# Shaping a minibinder around an exposed phenylalanine

A phenylalanine projects from a helix of the target, an endoribonuclease L-PSP/chorismate mutase-like protein from leotiomyceta, with leucines and basic side chains around it. A 91-residue minibinder meets this surface with two helices and their connecting loop.

Target sequence: MSKTVQTVDLSNTAGLYYGPATVSSGRVLHISGQPGNMKNGYVPDDYESQIHLCLFNLRKLIIATGANIEHIAKLNVYIVNYDVSNRKHAKPSNRFFSRHRPAQTLGPVPKLAVPSWLIKIDAAIAFPQP

Starting binder: MEEEEEDEDDEEEEEEDERLKREIRELLDEALQVPPEDEELEDLLEELMMFKVMLKDGGGLSPEERRELRKRIRKMIRKLKKVIEEKRKEE

This is the structural model for those sequences.
């Protein structure tokens, strides 16, 4: 059976936690940017904690709509004061996507809408065709 | 000079704290691959995350309160490891 979201496989992206492009069909769910907060609204002050929470929040929303991680076609990741020499988000992202390699844009930013937010992720999700 | 013993005790506590933080990070990384089927796992993950934050910052905790926090963290790590292992076996 064909995958709902098909990653384009290029040799120069082997081993990365994202793919260069994806092809998908069907209905599309667009997810607002998810911050790294706890249920009670608390936002930890460190990148590592916010990264984990952001991914957990994203997963919870995707599963609640009836989709799975493999249905993510595109991500946009915004990281405040991104440090290219210390990619704190890479290992958690690799674990989160497992073998799935969605298309991704990472945008370093000086700040987000709420000063305590260090990371925000939005996503486009493709549902299987009926 | 007479406080060398206190300095060694502080260093040992800091090493234990760093070890617990690393263990928590690894466990949270593992949990990213285990889809939650109920809210119990999600609640455990957030509780452990809050404990990690408290341990990292100290937040005005007394030495006794920090010792109790470490004890609770160790218990939570064992509990979460069991839950994650059980979820993987159900597949």
């Amino acid at each position: 059976m064909s995958k709902t979201v098909q990653t384009v496989d290029l040799s120069n992206t082997a081993g990365l936690y994202y793919g260069p492009a994806t092809v998908s069909s069907g209905r599309v769910l667009h997810i607002s940017g998810q911050p790294g907060n706890m249920k009670n609204g608390y936002v930890p002050d460190d990148y590592e904690s916010q990264i984990h929470l952001c991914l957990f929040n994203l997963r919870k929303l995707i599963i609640a709509t009836g989709a799975n991680i493999e249905h993510i076609a595109k991500l946009n990741v915004y990281i405040v004061n991104y440090d290219v020499s210390n990619r704190k988000h890479a290992k958690p992202s690799n674990r989160f996507f497992s073998r799935h390699r969605p298309a991704q844009t990472l945008g370093p930013v000086p700040k987000l809408a709420v000063p305590s937010w260090l990371i925000k992720i939005d996503a486009a999700i493709a549902f299987p065709q009926p | 000079m007479e406080e060398e013993e206190e300095d060694e005790d502080d260093e040992e506590e800091e090493e234990e704290d760093e070890r617990l933080k690393r263990e928590i990070r690894e466990l949270l990384d593992e949990a990213l691959q285990v889809p939650p089927e109920d809210e119990e796992l999600e609640d455990l993950l957030e509780e452990l995350m809050m404990f990690k934050v408290m341990l990292k910052d100290g937040g005005g905790l007394s030495p006794e309160e920090r010792r109790e926090l470490r004890k609770r963290i160790r218990k939570m790590i064992r509990k979460l490891k069991k839950v994650i292992e059980e979820k993987r076996k159900e597949e």

That phenylalanine is the target's Phe56. All structures and effects on binding here are computed rather than measured, and reflect how a structure prediction model judges the interface. Each trial mutates the incumbent, the best binder so far.

## The hydrophobic patch at Phe56 and its margins

Trial 1 combines A31V and L32W in the binder's first helix. Ala31 rests on target Phe56, while Leu32 sits among target His52, Leu55, Phe56, Pro92, Arg95 and Phe96. Both backbones hydrogen-bond to target Arg59. The variant scores far below the incumbent. Both hydrogen bonds disappear, Val31 leaves Phe56, and Trp32 loses His52 and Pro92, suggesting that the added bulk keeps the helix from seating.

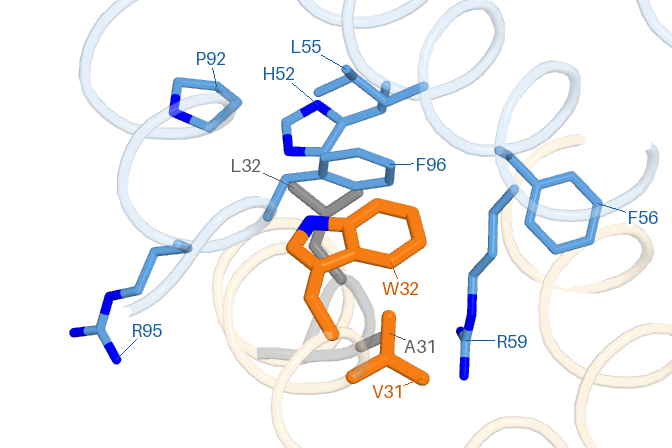
L32W and A31V, with old side chains in gray, new ones in orange, and target residues including Phe56, Arg59 and Phe96 in blue. In every panel, a dashed line is a polar contact in that particular model; only those that persist from model to model count as bonds in the text.

Trial 2 makes E42D and D57N in the second helix. Glu42 forms a salt bridge with target Lys60, and Asp57 lies near the like charge of target Asp45. Predicted binding is essentially unchanged, and the incumbent stays. The shorter Asp42 loses the bridge, but binder Glu46 takes it up, which may compensate. Asn57 removes the charge opposition with no evident net benefit.

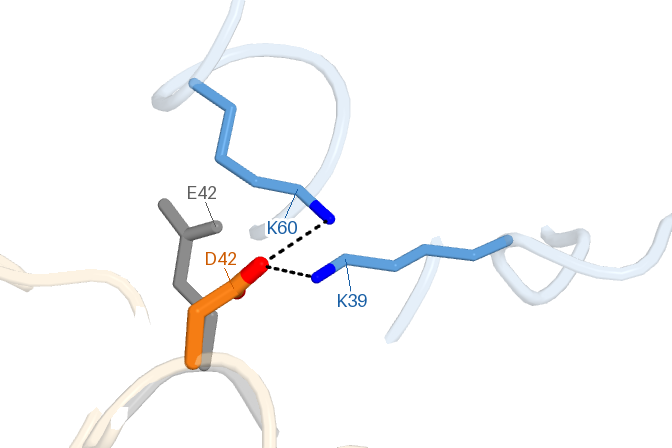
E42D beside target Lys39 and Lys60.

Trial 3 pairs E30D with L32A. Glu30 only grazes target Arg95, whereas Leu32 fills the patch between target Phe56 and Phe96. Predicted affinity falls steeply, and the model cannot place the binder reliably. Removing most of a well-packed side chain is the likelier cause, although the two mutations are not separated here.

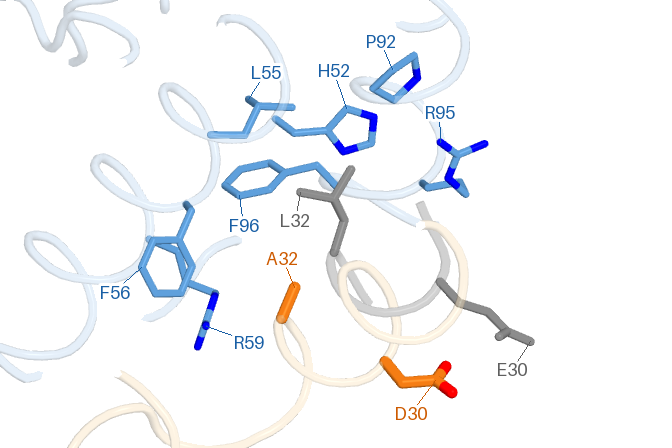
L32A and E30D with target Leu55, Phe56, Arg95 and Phe96.

Trial 4 introduces E37F in the loop and M49V in the second helix. Glu37 has no stable partner, and Met49 touches target Met38, Ser49, His52 and Leu53. This design ranks better and becomes the incumbent. Phe37 lies against target Phe56, Arg59 and Lys60, while Val49 retains Met38 and Leu53. The new ring plausibly helps by covering Phe56 and the aliphatic stems of the basic residues, but either mutation could contribute.

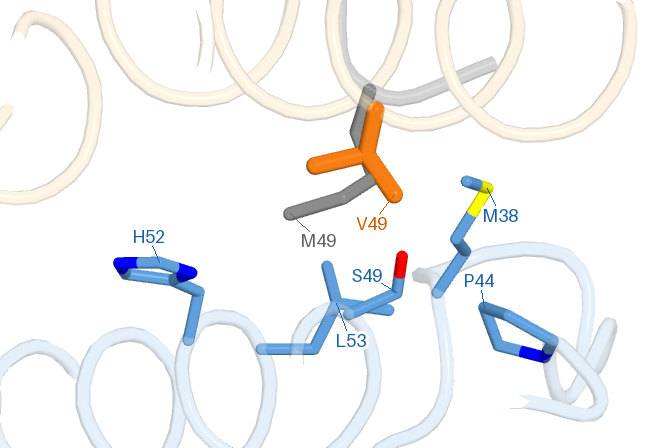
M49V among target Met38, Ser49, His52 and Leu53.

Trial 5 applies L32E and F37Y, changing the leucine in the hydrophobic patch and the ring against target Phe56, Arg59 and Lys60. The result is far inferior by the score. Glu32 loses target His52 and Pro92, and Tyr37 shifts to target Ile63. Burying a carboxylate among nonpolar groups is probably costly, as may be the displacement of the ring.

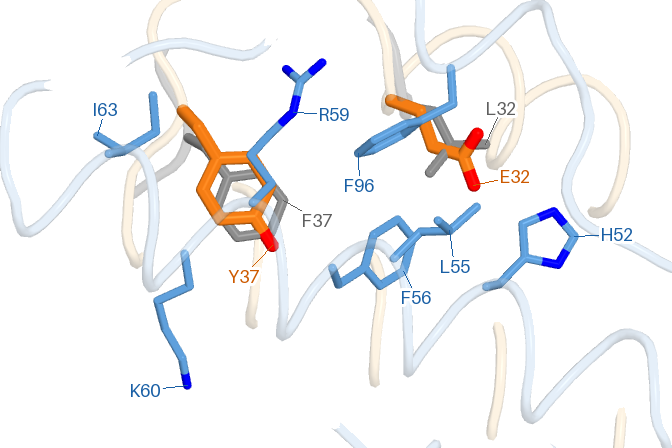
L32E and F37Y near target Phe56, Arg59, Ile63 and Phe96.

Trial 6 tests L28I and F37M. Leu28, in the first helix, contacts target His52 and Phe56, and Phe37 also covers Phe56. Predicted binding is greatly reduced. Ile28 keeps only His52, Met37 merely brushes target Arg59, and binder Ala31 loses Phe56 as well. A flexible methionine seems a poor substitute for a flat ring, though the branched isoleucine may share the blame.

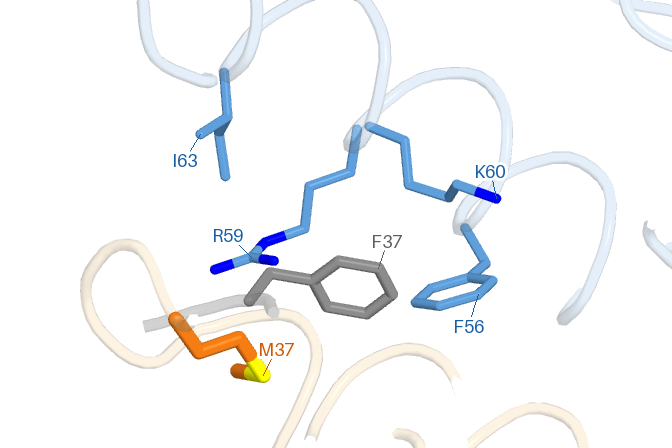
F37M with target Phe56, Arg59, Lys60 and Ile63.

## The helical face from His52 to Arg59

Trial 7 brings together D29L, V34I and L45I. Asp29 hydrogen-bonds to target His52 and touches Arg95, the loop's Val34 binds target Arg59 through its backbone, and Leu45 in the second helix leans on target Phe56. The variant ranks worse. Both isoleucines preserve their predecessors' contacts. Leu29 lies against target His52, Lys91, Pro92 and Arg95, but its side chain cannot hydrogen-bond, a possible source of the loss.

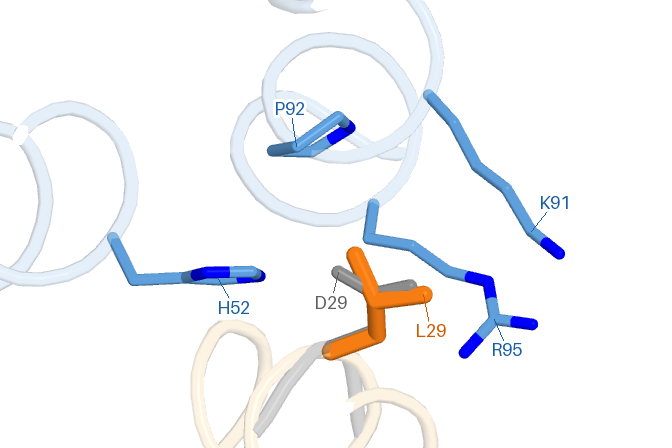
D29L beside target His52, Lys91, Pro92 and Arg95.

Trial 8 makes E30Y and L45Y, replacing the glutamate that skims target Arg95 and the leucine on target Phe56. Predicted affinity falls. Tyr30 finds no lasting partner. Tyr45 touches Phe56 and hydrogen-bonds to the backbone of target His52, yet binder Leu28 and Ala31 both lose Phe56. The larger ring may gain its contacts at its neighbors' expense.

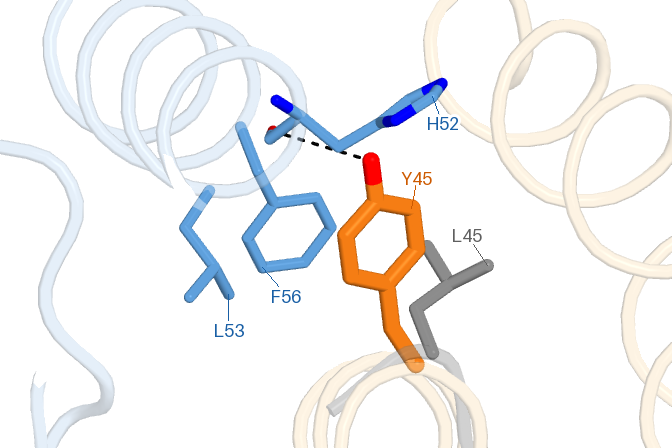
L45Y with target His52, Leu53 and Phe56.

Trial 9 takes V34I and L45I alone, at the positions contacting target Arg59 and Phe56 respectively. The design scores above the incumbent, and both mutations are carried forward. The isoleucines keep the same partners, so contacts do not explain the gain. Comparison with trial 7 does isolate D29L as harmful in this background, supporting a role for the hydrogen bond to target His52.

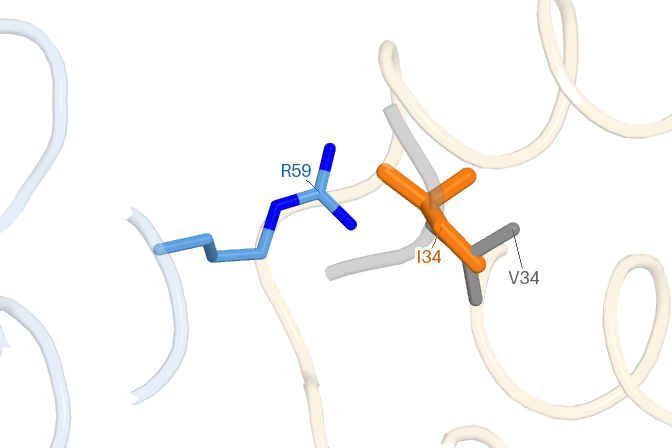
V34I beside target Arg59.

## The charged rim at Glu48 and Lys39

Trial 10 combines I34F and K52Q. Ile34 holds target Arg59 through its backbone, while Lys52 in the second helix forms a salt bridge with target Glu48 and a hydrogen bond with target Ser49. The variant ranks far worse. Both hydrogen bonds survive, but neutral Gln52 cannot pair charges with Glu48. That loss is a reasonable explanation, though a bulky Phe34 could also strain the loop.

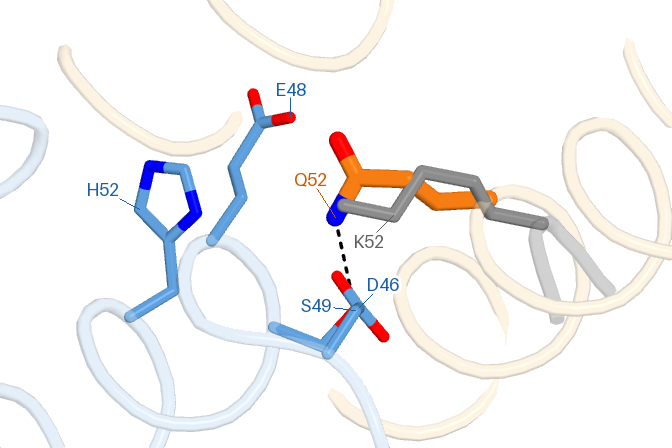
K52Q near target Asp46, Glu48, Ser49 and His52.

Trial 11 tries D29Y and D43K. Asp29 hydrogen-bonds to target His52, and Asp43 in the second helix pairs with target Lys39. Predicted binding is sharply reduced. Tyr29 trades its bond to His52 for one to target Glu48, Lys43 has no settled contact, and binder Phe37 leaves target Phe56. Charge reversal near Lys39 and bulk near His52 may both disturb the fit.

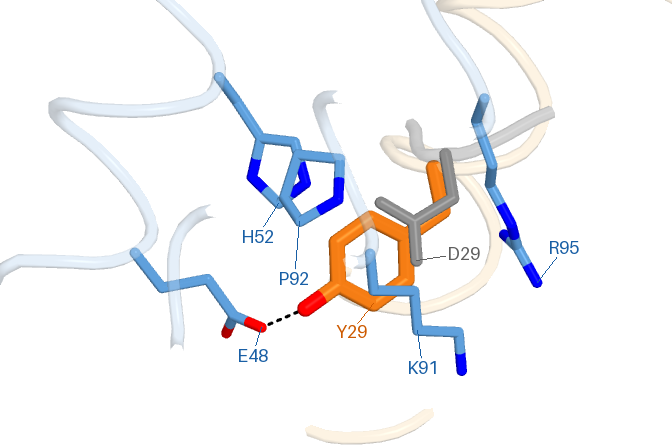
D29Y among target Glu48, His52, Lys91 and Arg95.

## The pocket lined by Leu55 and Phe96

Trial 12 introduces L32M and E46Y. Leu32 occupies this pocket, while Glu46 touches target Met38 and Lys39 and hydrogen-bonds to the latter's backbone. The design scores well below the incumbent. Met32 keeps most of the packing but loses target Arg95 and the backbone bond to target Arg59. Tyr46 exchanges Lys39 for target Leu53, Phe56 and Asn57. The new contacts apparently cannot repay the lost ones.

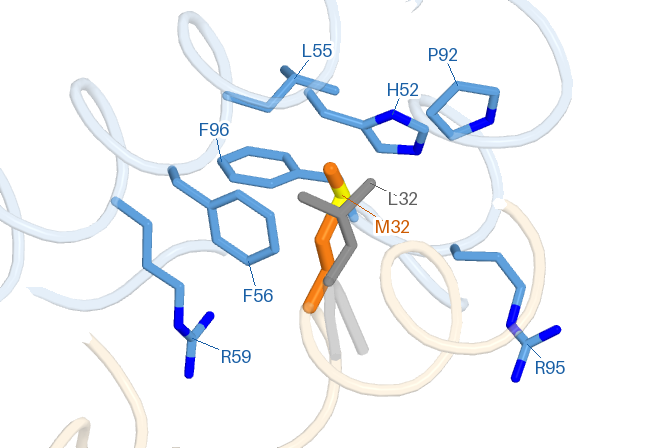
L32M with target Leu55, Phe56, Arg59 and Phe96.

Trial 13 shortens two side chains with L32V and I45V, both of which contact target Phe56. By the score, the variant is far inferior. Val32 no longer reaches target His52, although its other partners remain, and Val45 still touches Phe56. So small a change in contacts hardly explains the drop, but the valines may fill the space less snugly.

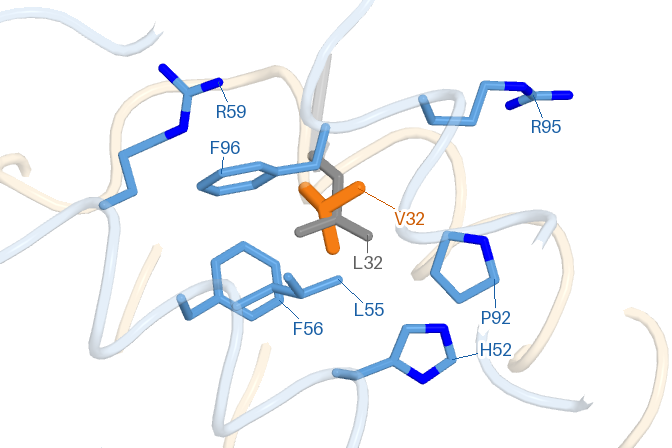
L32V among target His52, Leu55, Phe56 and Phe96.

## The basic edge around the binder's loop

Trial 14 makes E30D, P35K and P36S. Glu30 has only glancing contact with target Arg95, as does Pro35 with target Arg59 and Ile63, and Pro36 has no consistent partner. Predicted affinity rises, and all three mutations enter the incumbent. Asp30 forms a salt bridge with Arg95, while Lys35 and Ser36 only skim the target. The bridge may account for the gain, or removing the prolines may let the loop relax. E30D is tolerated here, which further implicates L32A in trial 3.

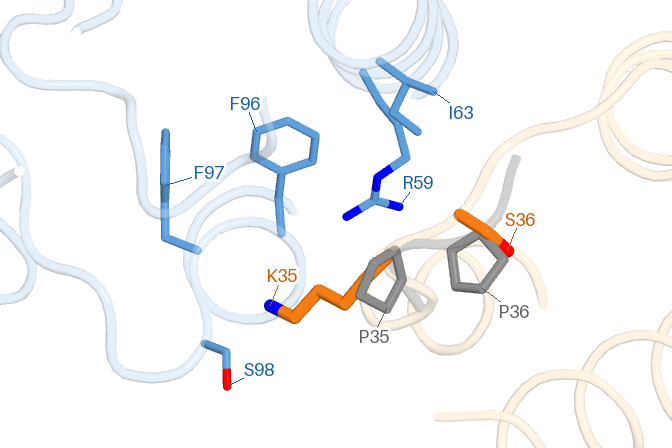
P35K and P36S near target Arg59, Ile63 and Phe96.

Trial 15 changes the loop with I34W and F37L. Ile34 makes its backbone bond to target Arg59, and Phe37 spans target Phe56, Arg59 and Lys60. The design ranks much worse. Trp34 preserves the bond, but Leu37 reaches only Lys60. As with tyrosine and methionine at position 37, contact with Phe56 is lost, a plausible cause, although the tryptophan may carry its own cost.

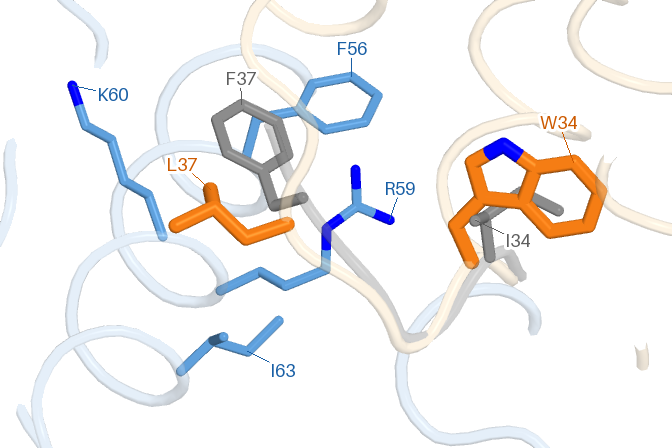
F37L and I34W with target Phe56, Arg59, Lys60 and Ile63.

Trial 16 pairs S36T with D43N. Ser36 lightly touches target Arg59 and Ile63, and Asp43 forms a salt bridge with target Lys39. The variant scores about level with the incumbent, which is retained. Thr36 remains peripheral and Asn43 hydrogen-bonds to Lys39, so a neutral polar partner appears sufficient there.

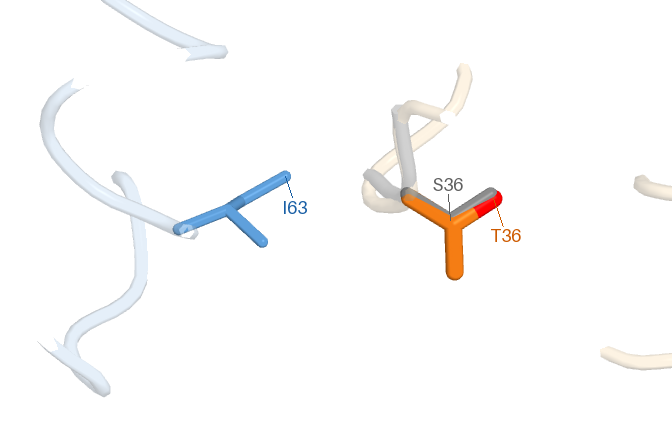
S36T beside target Ile63.

Trial 17 tests E42F and E46D. Glu42 forms salt bridges with target Lys39 and Lys60, and Glu46 contacts target Met38 and the backbone of Lys39. Predicted binding is reduced. Asp46 keeps those contacts. Phe42 settles against target Phe56 and Lys60 without the bridges, and binder Phe37 loses Lys60. Since trial 2 tolerated losing a bridge when another replaced it, leaving Lys60 unpaired may be the problem here.

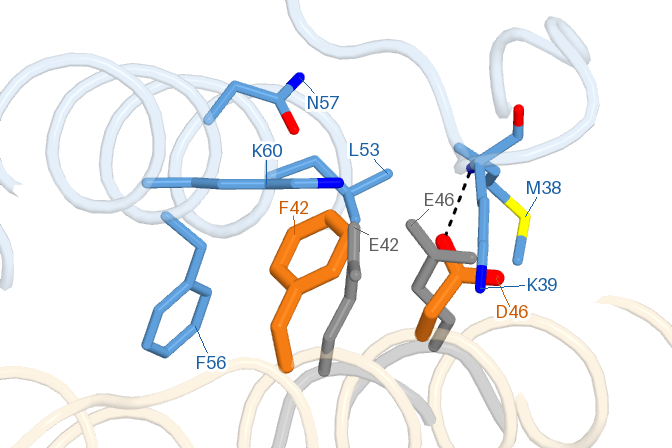
E46D and E42F among target Met38, Lys39, Phe56 and Lys60.

## The interface as a whole

The best design comes from trial 14 and carries E30D, V34I, P35K, P36S, E37F, L45I and M49V. It ranks far better than the start, and its interface is predicted with confidence.

Final binder: MEEEEEDEDDEEEEEEDERLKREIRELLDDALQIKSFDEELEDLIEELVMFKVMLKDGGGLSPEERRELRKRIRKMIRKLKKVIEEKRKEE

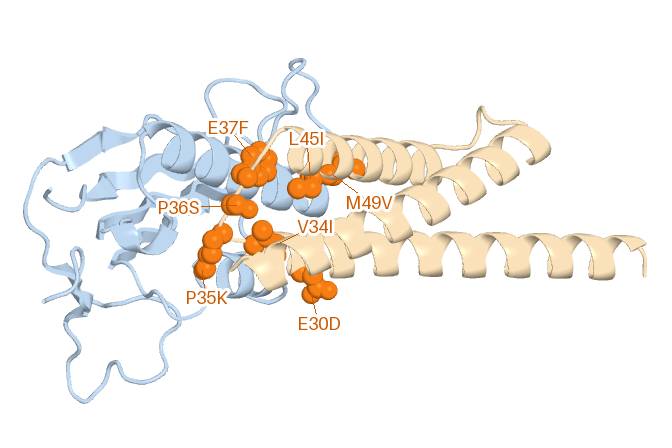
The final complex, with the target in pale blue, the binder in pale orange, and side chains that differ from the start as orange spheres.

Because the mutations come in groups, most preferences at single positions are inferences. The predictions favor a closely fitted hydrophobic center around target Phe56: leucine at binder position 32, phenylalanine at 37, isoleucine at 45 and a small alanine at 31. Valine suits position 49, against target Met38 and Leu53. Every variant replacing Leu32 or Phe37 scores far lower, whether the substitute is larger, smaller, more flexible or more polar.

Around that center, the predictions favor matched polar partners. Binder Asp29 hydrogen-bonds to target His52, binder Asp30 pairs with target Arg95, and binder Lys52 with target Glu48. Binder Glu42, Glu46 and an aspartate or asparagine at 43 serve the edge formed by target Lys39 and Lys60, while the binder's backbone at 32 and 34 holds target Arg59. The changes to avoid, by these predictions, are large aromatics at binder positions 34 and 45, a positive charge at 43, loss of the charge at 52, and hydrophobic or aromatic replacements at 29, 42 and 46, even when they add contacts.